An isoleucine on a loop of LppP, a putative lipoprotein from Mycobacterium tuberculosis, sits at the centre of this site, where a strand and a helix of a 90-residue minibinder meet it. Every structure and outcome here is predicted by a model, and none comes from an experiment.

Target sequence: CAWKPPTTRPSPPNTCKDSDGPTADTVRQAIAAVPIVVPGSKWVEITRGHTRNCRLHWVQIIPTIASQSTPQQLLFFDRNIPLGSPTRNPKPYITVLPAGDDTVTVQYQWQIGSDQECCPTGIGTVRFHIGSDGKLEALGSIPHQ

Starting binder: DAYAAESGNYRFSLEPYGDYHRVRLRDRRTGKWIMFFISGDTEELYRIVYHVFGNDPEALAAFADFLRRNAARLGFSAEEIERVLRRLLQ

This is the structural model for those sequences.
């Protein structure tokens, strides 16, 4: 029931070209633009992924000082073009689920009532895609925003 | 052991993580944990220690022991570790 950080082990094989995703420099700059929210820390990439059509990419970041309920952020990219974050403020307990063809499904969890930090019982999902205007678009409401 | 050490009431685990080492600290009394990413930069190390342990002498002592025992693995010299620790005790 507890959220756990993703591992750094290699992702499953993918058919995308290296040039389909954001460059290291683009990702570094996008991360640097996220305001620091945990004193004494900076943001670090913990995992990344993309849609099966190789267009929508995401990078998940957490603070270098983190707890089970640490604030986290997602950064989205249309190939090498930053699309920003899905939420204005970082949120705890983010899990990116296996990719769709052109959508990214994100699971958010939250503490309800007397929930302990290990074990949030609130849970919801939302899908994201690149809208017709080229911007990141949520398909439905972002849970517990 | 390769990935775990204990000091006082705390269990530490250590693993490589990209350009960092990921350290997990568990308080054995409460089961709560906290995680740090350590890059070999002494100023970043100082900030982690200050903000996490600045008001907890027992945890600081345990972490200092952990740092001294694992300096080379974390990419620090013994002198660098002692310099960071001296700043915290003043």
């Amino acid at each position: 029931c507890a959220w756990k950080p993703p591992t750094t082990r290699p992702s499953p094989p993918n058919t995308c070209k290296d040039s389909d995703g954001p460059t290291a420099d683009t990702v570094r700059q996008a991360i640097a633009a996220v305001p620091i929210v945990v004193p004494g820390s900076k943001w670090v990439e913990i995992t990344r992924g993309h849609t099966r059509n190789c267009r929508l990419h995401w990078v998940q970041i957490i603070p270098t000082i983190a707890s089970q309920s640490t604030p986290q952020q997602l950064l989205f990219f249309d190939r090498n073009i930053p699309l920003g974050s899905p939420t204005r403020n970082p949120k705890p307990y983010i899990t990116v689920l296996p990719a769709g063809d052109d959508t990214v499904t994100v699971q958010y969890q939250w503490q309800i009532g007397s929930d302990q930090e290990c074990c949030p019982t609130g849970i919801g999902t939302v899908r994201f895609h690149i809208g017709s205007d080229g911007k990141l678009e949520a398909l439905g409401s972002i849970p517990h925003q | 052991d390769a990935y775990a050490a204990e000091s006082g009431n705390y269990r530490f685990s250590l693993e490589p993580y990209g350009d960092y080492h990921r350290v997990r600290l568990r308080d054995r009394r409460t089961g709560k944990w906290i995680m740090f990413f350590i890059s070999g930069d002494t100023e970043e190390l100082y900030r982690i220690v200050y903000h996490v342990f600045g008001n907890d002498p027992e945890a600081l002592a345990a972490f200092a022991d952990f740092l001294r025992r694992n300096a080379a693995r974390l990419g620090f010299s013994a002198e660098e570790i002692e310099r960071v620790l001296r700043r915290l005790l003043q």

The binder's fourth strand forms backbone hydrogen bonds with target Thr64 and Ala66, on either side of that isoleucine, Ile65. Each round changes the baseline, the best binder so far.

Round 1 puts glutamine in place of Ile34 and tyrosine in place of Phe36, fourth-strand residues that both rest on target Ile65. In this model, the pair appears to improve binding. Tyr36 stays on Ile65, while Gln34 meets target Ser67, a plausible neighbour for a polar amide. Both changes enter the baseline.

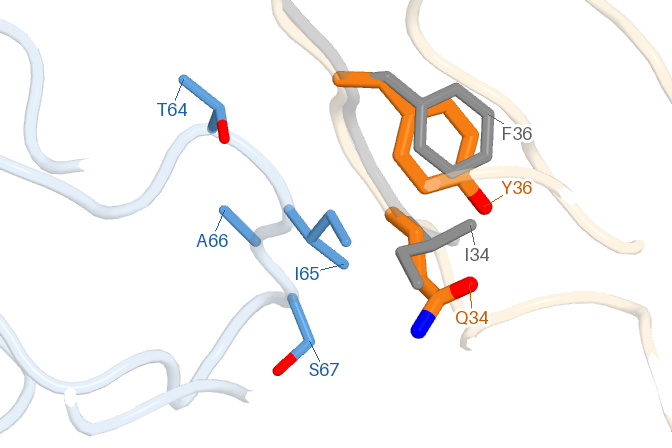
Glutamine in place of Ile34 and tyrosine in place of Phe36, with old side chains gray, new ones orange and target Thr64 to Ser67 blue. In every panel, a dashed line is a polar contact in that particular model; the text counts only contacts that most of the models share.

Round 2 tries asparagine in place of Lys32, a fourth-strand residue that grazes target Gln68 and Glu117. All told, the variant is predicted to bind far more weakly. The model cannot place it reliably. Losing a positive charge near Glu117 may matter, but such faint contacts hardly explain so large an effect.

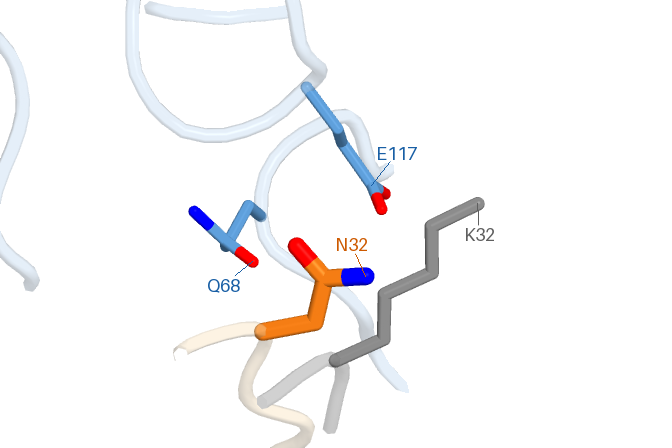
Asparagine in place of Lys32, with target Gln68 and Glu117.

Round 3 combines arginine in place of Lys32 with glutamine in place of His51, which lies on the first helix against target Pro39 and Gly40. The computed call is a large loss. Arg32 forms a salt bridge with target Glu117 and Gln51 hydrogen-bonds to the Pro39 backbone, but packing on target Gly40, Ile65 and Ser67 is reduced. The new polar bonds apparently fail to compensate.

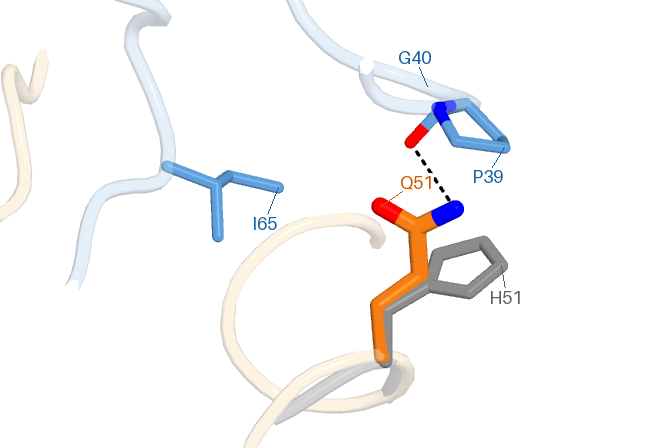
Glutamine in place of His51, with target Pro39, Gly40 and Ile65 and the old binder overlaid on the new pose.

Round 4 puts arginine in place of both Met35, whose backbone pairs with target Ala66, and His51, beside target Pro39 and Gly40. In this model, the binder appears much worse at binding. No dependable pose emerges. Long, charged side chains may suit these uncharged surfaces poorly, though either change could be responsible.

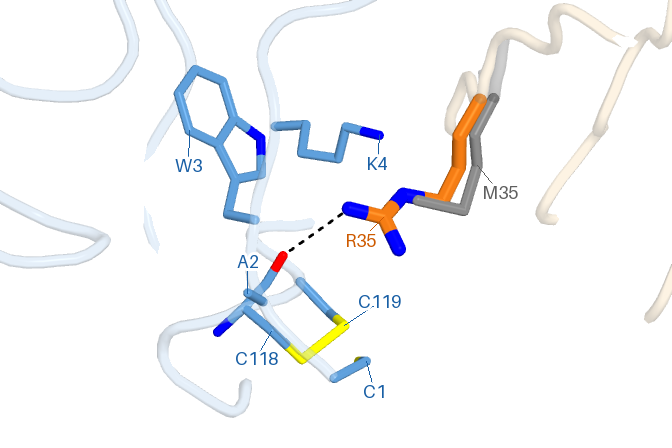
Arginine in place of Met35, with target Cys1 to Lys4, Cys118 and Cys119 and the old binder overlaid on the new pose.

Round 5 tests histidine in place of Arg47, a first-helix residue lying against target Gly40. The variant is expected to bind more weakly. His47 still touches Gly40, but binder His51 no longer does, and new contacts appear elsewhere, including a salt bridge from binder Asp1 to target Arg9. The ring may alter how the helix sits.

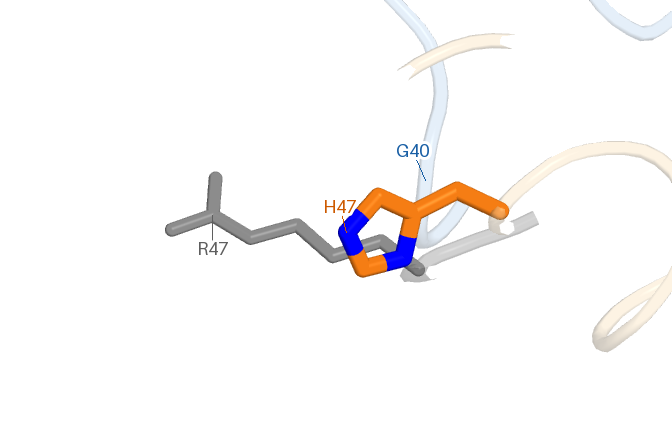
Histidine in place of Arg47, with target Gly40.

Round 6 pairs arginine in place of Lys32, near target Gln68 and Glu117, with phenylalanine in place of Tyr36, on target Ile65. The prediction is a large loss. Arg32 bonds to target Gln116 and Glu117, yet Phe36 only brushes Ile65, and the helix loses packing on target Gly40 and Ile65. As in round 3, gains at the rim seem to come at the centre's expense.

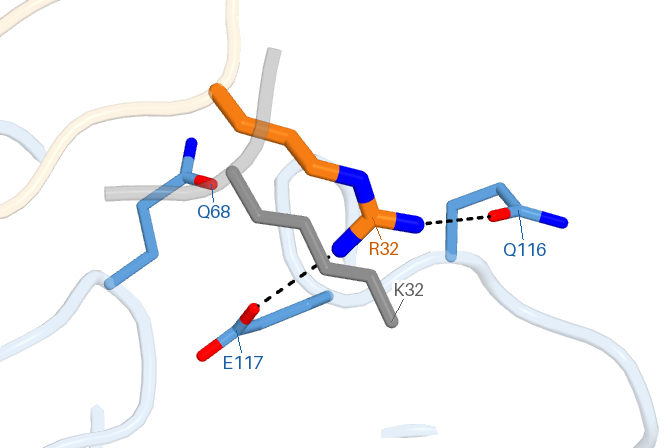
Arginine in place of Lys32, with target Gln68, Gln116 and Glu117.

Round 7 brings alanine in place of Trp33, which covers target Ser67 and Gln68 from the fourth strand, and aspartate in place of Glu44, the helix's salt-bridge partner for target Lys42. Modelled binding appears far worse. The complex has no trustworthy arrangement. Aspartate retains the charge whereas alanine removes a broad ring, making alanine the likelier, though unproven, cause.

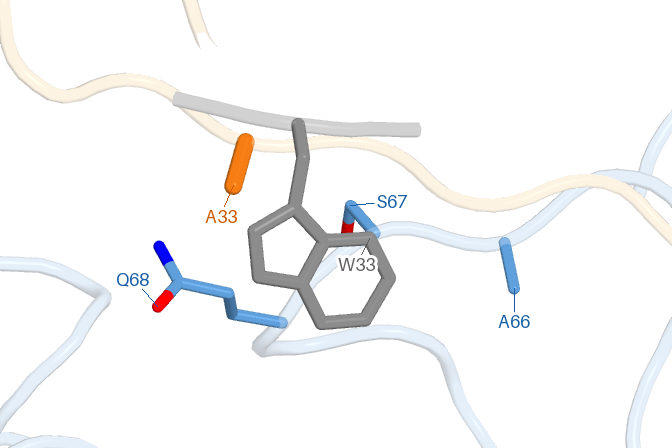
Alanine in place of Trp33, with target Ala66, Ser67 and Gln68.

Round 8 puts lysine in place of Tyr17, a second-strand residue that leans on target Ile46 and hydrogen-bonds to its backbone. All told, predicted binding is much weaker. The binder's placement becomes uncertain, probably because a flexible, charged chain substitutes poorly for a ring against a hydrophobic residue.

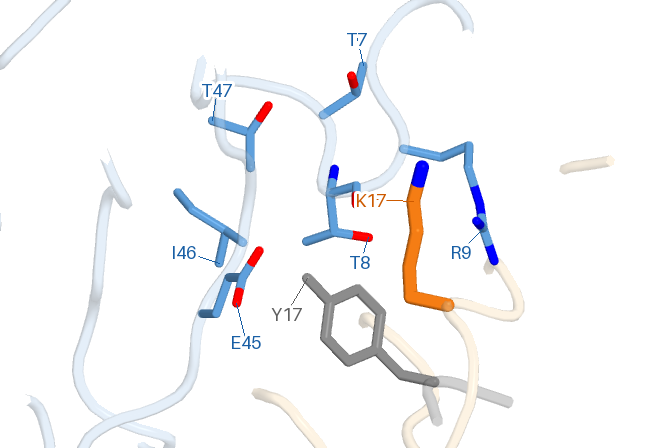
Lysine in place of Tyr17, with target Thr7 to Arg9 and Glu45 to Thr47.

Round 9 tries methionine in place of Trp33, over target Ser67 and Gln68, and valine in place of Gln34, also against Ser67. The computed call is a heavy loss. No convincing complex results. The strand gives up both a flat ring and a polar amide, and their effects cannot be separated here.

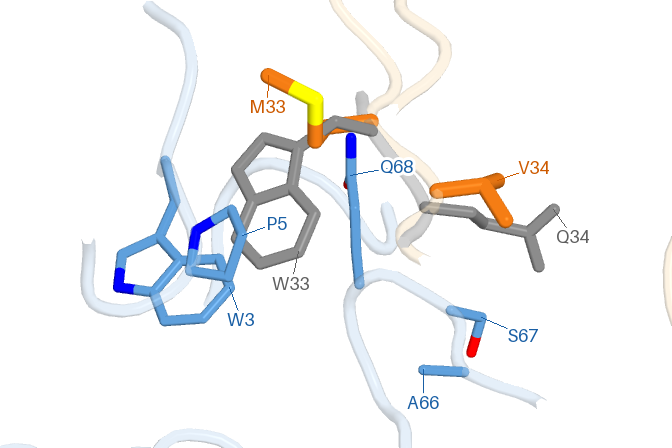
Methionine in place of Trp33 and valine in place of Gln34, with target Trp3, Pro5 and Ala66 to Gln68 and the old binder overlaid on the new pose.

Round 10 tests tryptophan in place of Tyr20, which reaches target Val44 from the third strand. In this model, the change leaves binding far worse. Trp20 keeps Val44 and adds target Thr64, while binder Tyr17 picks up target Thr8. These contacts do not explain the loss, although the larger ring may nudge the binder out of position.

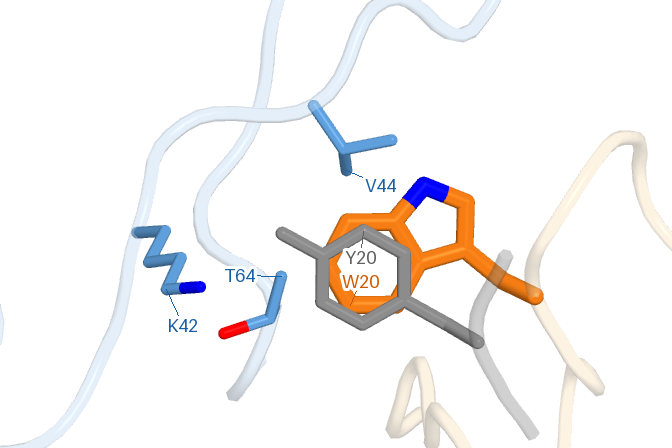
Tryptophan in place of Tyr20, with target Lys42, Val44 and Thr64.

Round 11 puts the original isoleucine in place of Gln34, next to target Ser67. The variant is predicted to bind far more weakly. It lacks a reliable pose. This reversal isolates one change from round 1 and suggests that, at least alongside Tyr36, the loop prefers a polar amide here to a branched hydrocarbon.

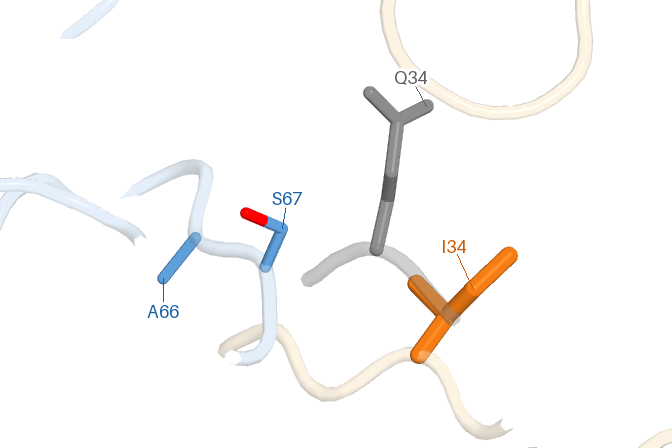
Isoleucine in place of Gln34, with target Ala66 and Ser67.

Round 12 tries methionine in place of Ile48, which presses on target Ile65 from the first helix. The modelled result is a large loss. The binder finds no well-defined position. Both residues are hydrophobic, so the compact, branched shape of isoleucine probably matters.

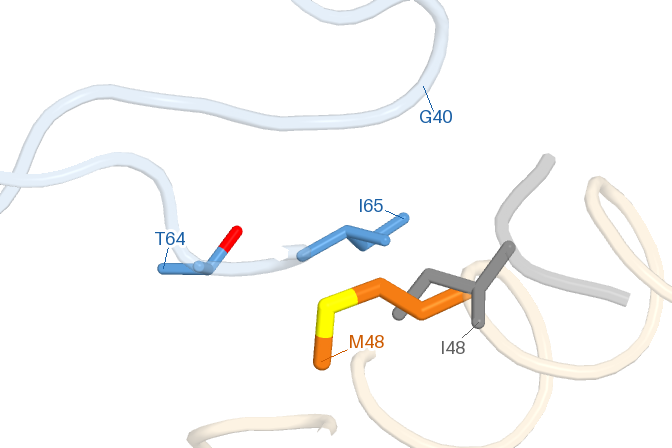
Methionine in place of Ile48, with target Gly40, Thr64 and Ile65.

Round 13 combines tryptophan in place of Tyr36, on target Ile65, with tyrosine in place of Glu44, paired with target Lys42. In this model, binding appears much worse. No pose can be trusted. Crowding at Ile65, removal of the negative charge, or both could account for it.

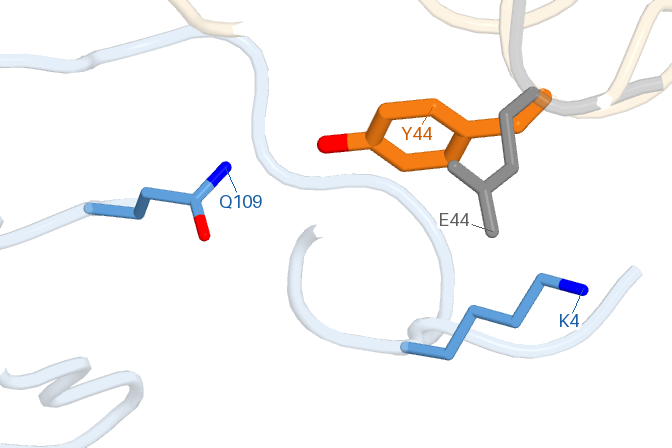
Tyrosine in place of Glu44, with target Lys4 and Gln109 and the old binder overlaid on the new pose.

Round 14 varies the same contacts, with leucine in place of Tyr36 and aspartate in place of Glu44. All told, the variant is predicted to bind more strongly. Leu36 rests on target Ile65, Asp44 keeps the salt bridge to target Lys42, and binder Gln34 trades target Ser67 for a hydrogen bond to the Ala66 backbone. Smaller side chains may let the surfaces settle together. Both changes join the baseline, with neither credited alone.

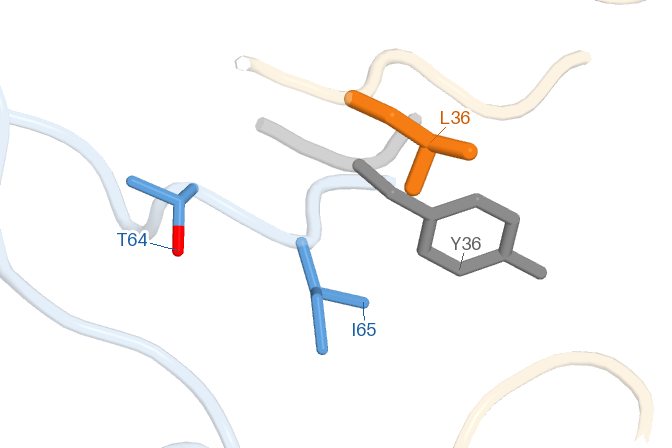
Leucine in place of Tyr36, with target Thr64 and Ile65.

Round 15 puts isoleucine in place of both Leu36, on target Ile65, and His51, on target Pro39 and Gly40. The computed call is a large loss. Ile36 leaves Ile65 and merely skims target Thr64, Ile51 touches Gly40 and Ile65, and binder Asp44 loses its salt bridge. Branching close to the backbone may disturb the fit at either position.

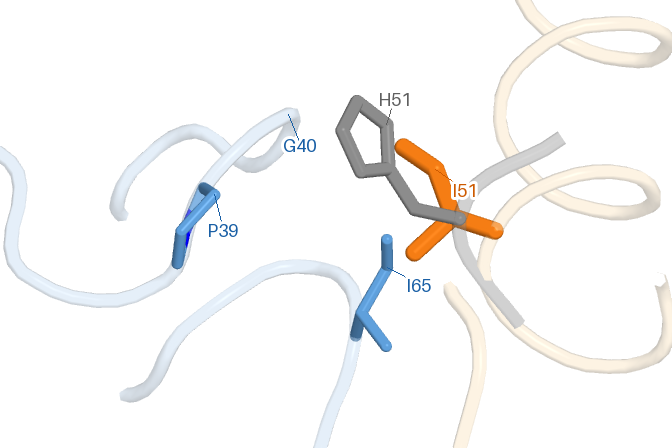
Isoleucine in place of His51, with target Pro39, Gly40 and Ile65.

Round 16 brings methionine in place of Tyr20, on target Val44, and threonine in place of Trp33, which now spans target Trp3, Pro5, Ser67 and Gln68. In this model, the pair appears to worsen binding. Met20 holds Val44, but Thr33 scarcely reaches Gln68, and binder Tyr17 moves its hydrogen bond from target Ile46 to Pro6. The lost tryptophan surface is a plausible cause.

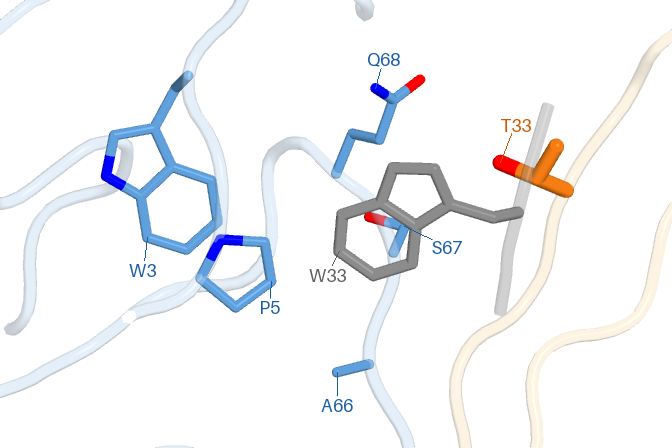
Threonine in place of Trp33, with target Trp3, Pro5 and Ala66 to Gln68.

Round 17 tests phenylalanine in place of Tyr17, which lies against target Ile46 and hydrogen-bonds to its backbone. The variant is expected to bind more strongly. Phe17 keeps the packing without the hydrogen bond. Together with the lysine result, this suggests that the ring matters and the hydroxyl is dispensable. The change is kept.

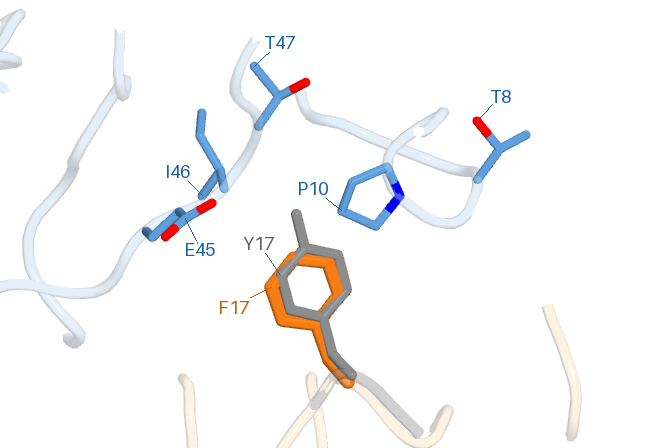
Phenylalanine in place of Tyr17, with target Thr8, Pro10 and Glu45 to Thr47.

The best design overall carries Phe17, Gln34, Leu36 and Asp44. It has a confidently modelled interface and is predicted to bind far better than the start.

Final binder: DAYAAESGNYRFSLEPFGDYHRVRLRDRRTGKWQMLFISGDTEDLYRIVYHVFGNDPEALAAFADFLRRNAARLGFSAEEIERVLRRLLQ

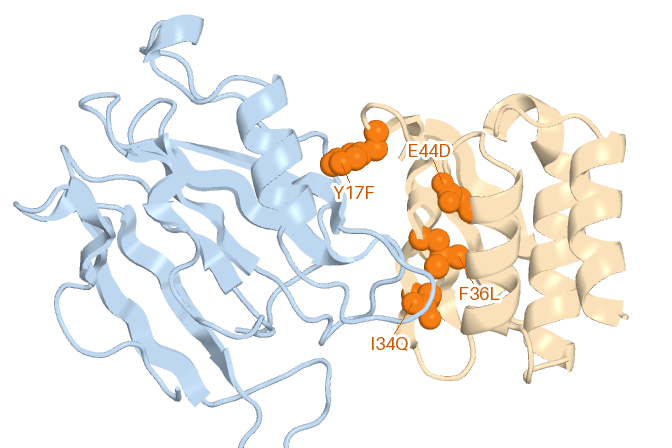
The final complex, with the target pale blue, the binder pale orange and side chains that differ from the start as orange spheres.

The predictions favor a binder that pairs the backbone of Met35 and Phe37 with target Ala66 and Thr64, and surrounds target Ile65 with the compact hydrophobic side chains of Leu36, Ile48 and Val52. Rings cover the flanks: binder Phe17 on target Ile46, Tyr20 and Phe37 on Val44, Trp33 across Pro5, Ser67 and Gln68, and His51 on Pro39 and Gly40. Polar links run from binder Gln34 and Arg22 to the target backbone at Ala66 and Pro6, and from an acid at binder position 44 to target Lys42.

They also favor keeping the binder's Lys32 and Arg47, and avoiding lysine at 17, tryptophan at 20, isoleucine at 34 and methionine at 48. Every variant that replaces Trp33 or His51 fares worse, though always with a second change. Extra contacts at the rim, such as those with target Thr8 or Glu117, appear to be no substitute for a close fit around Ile65.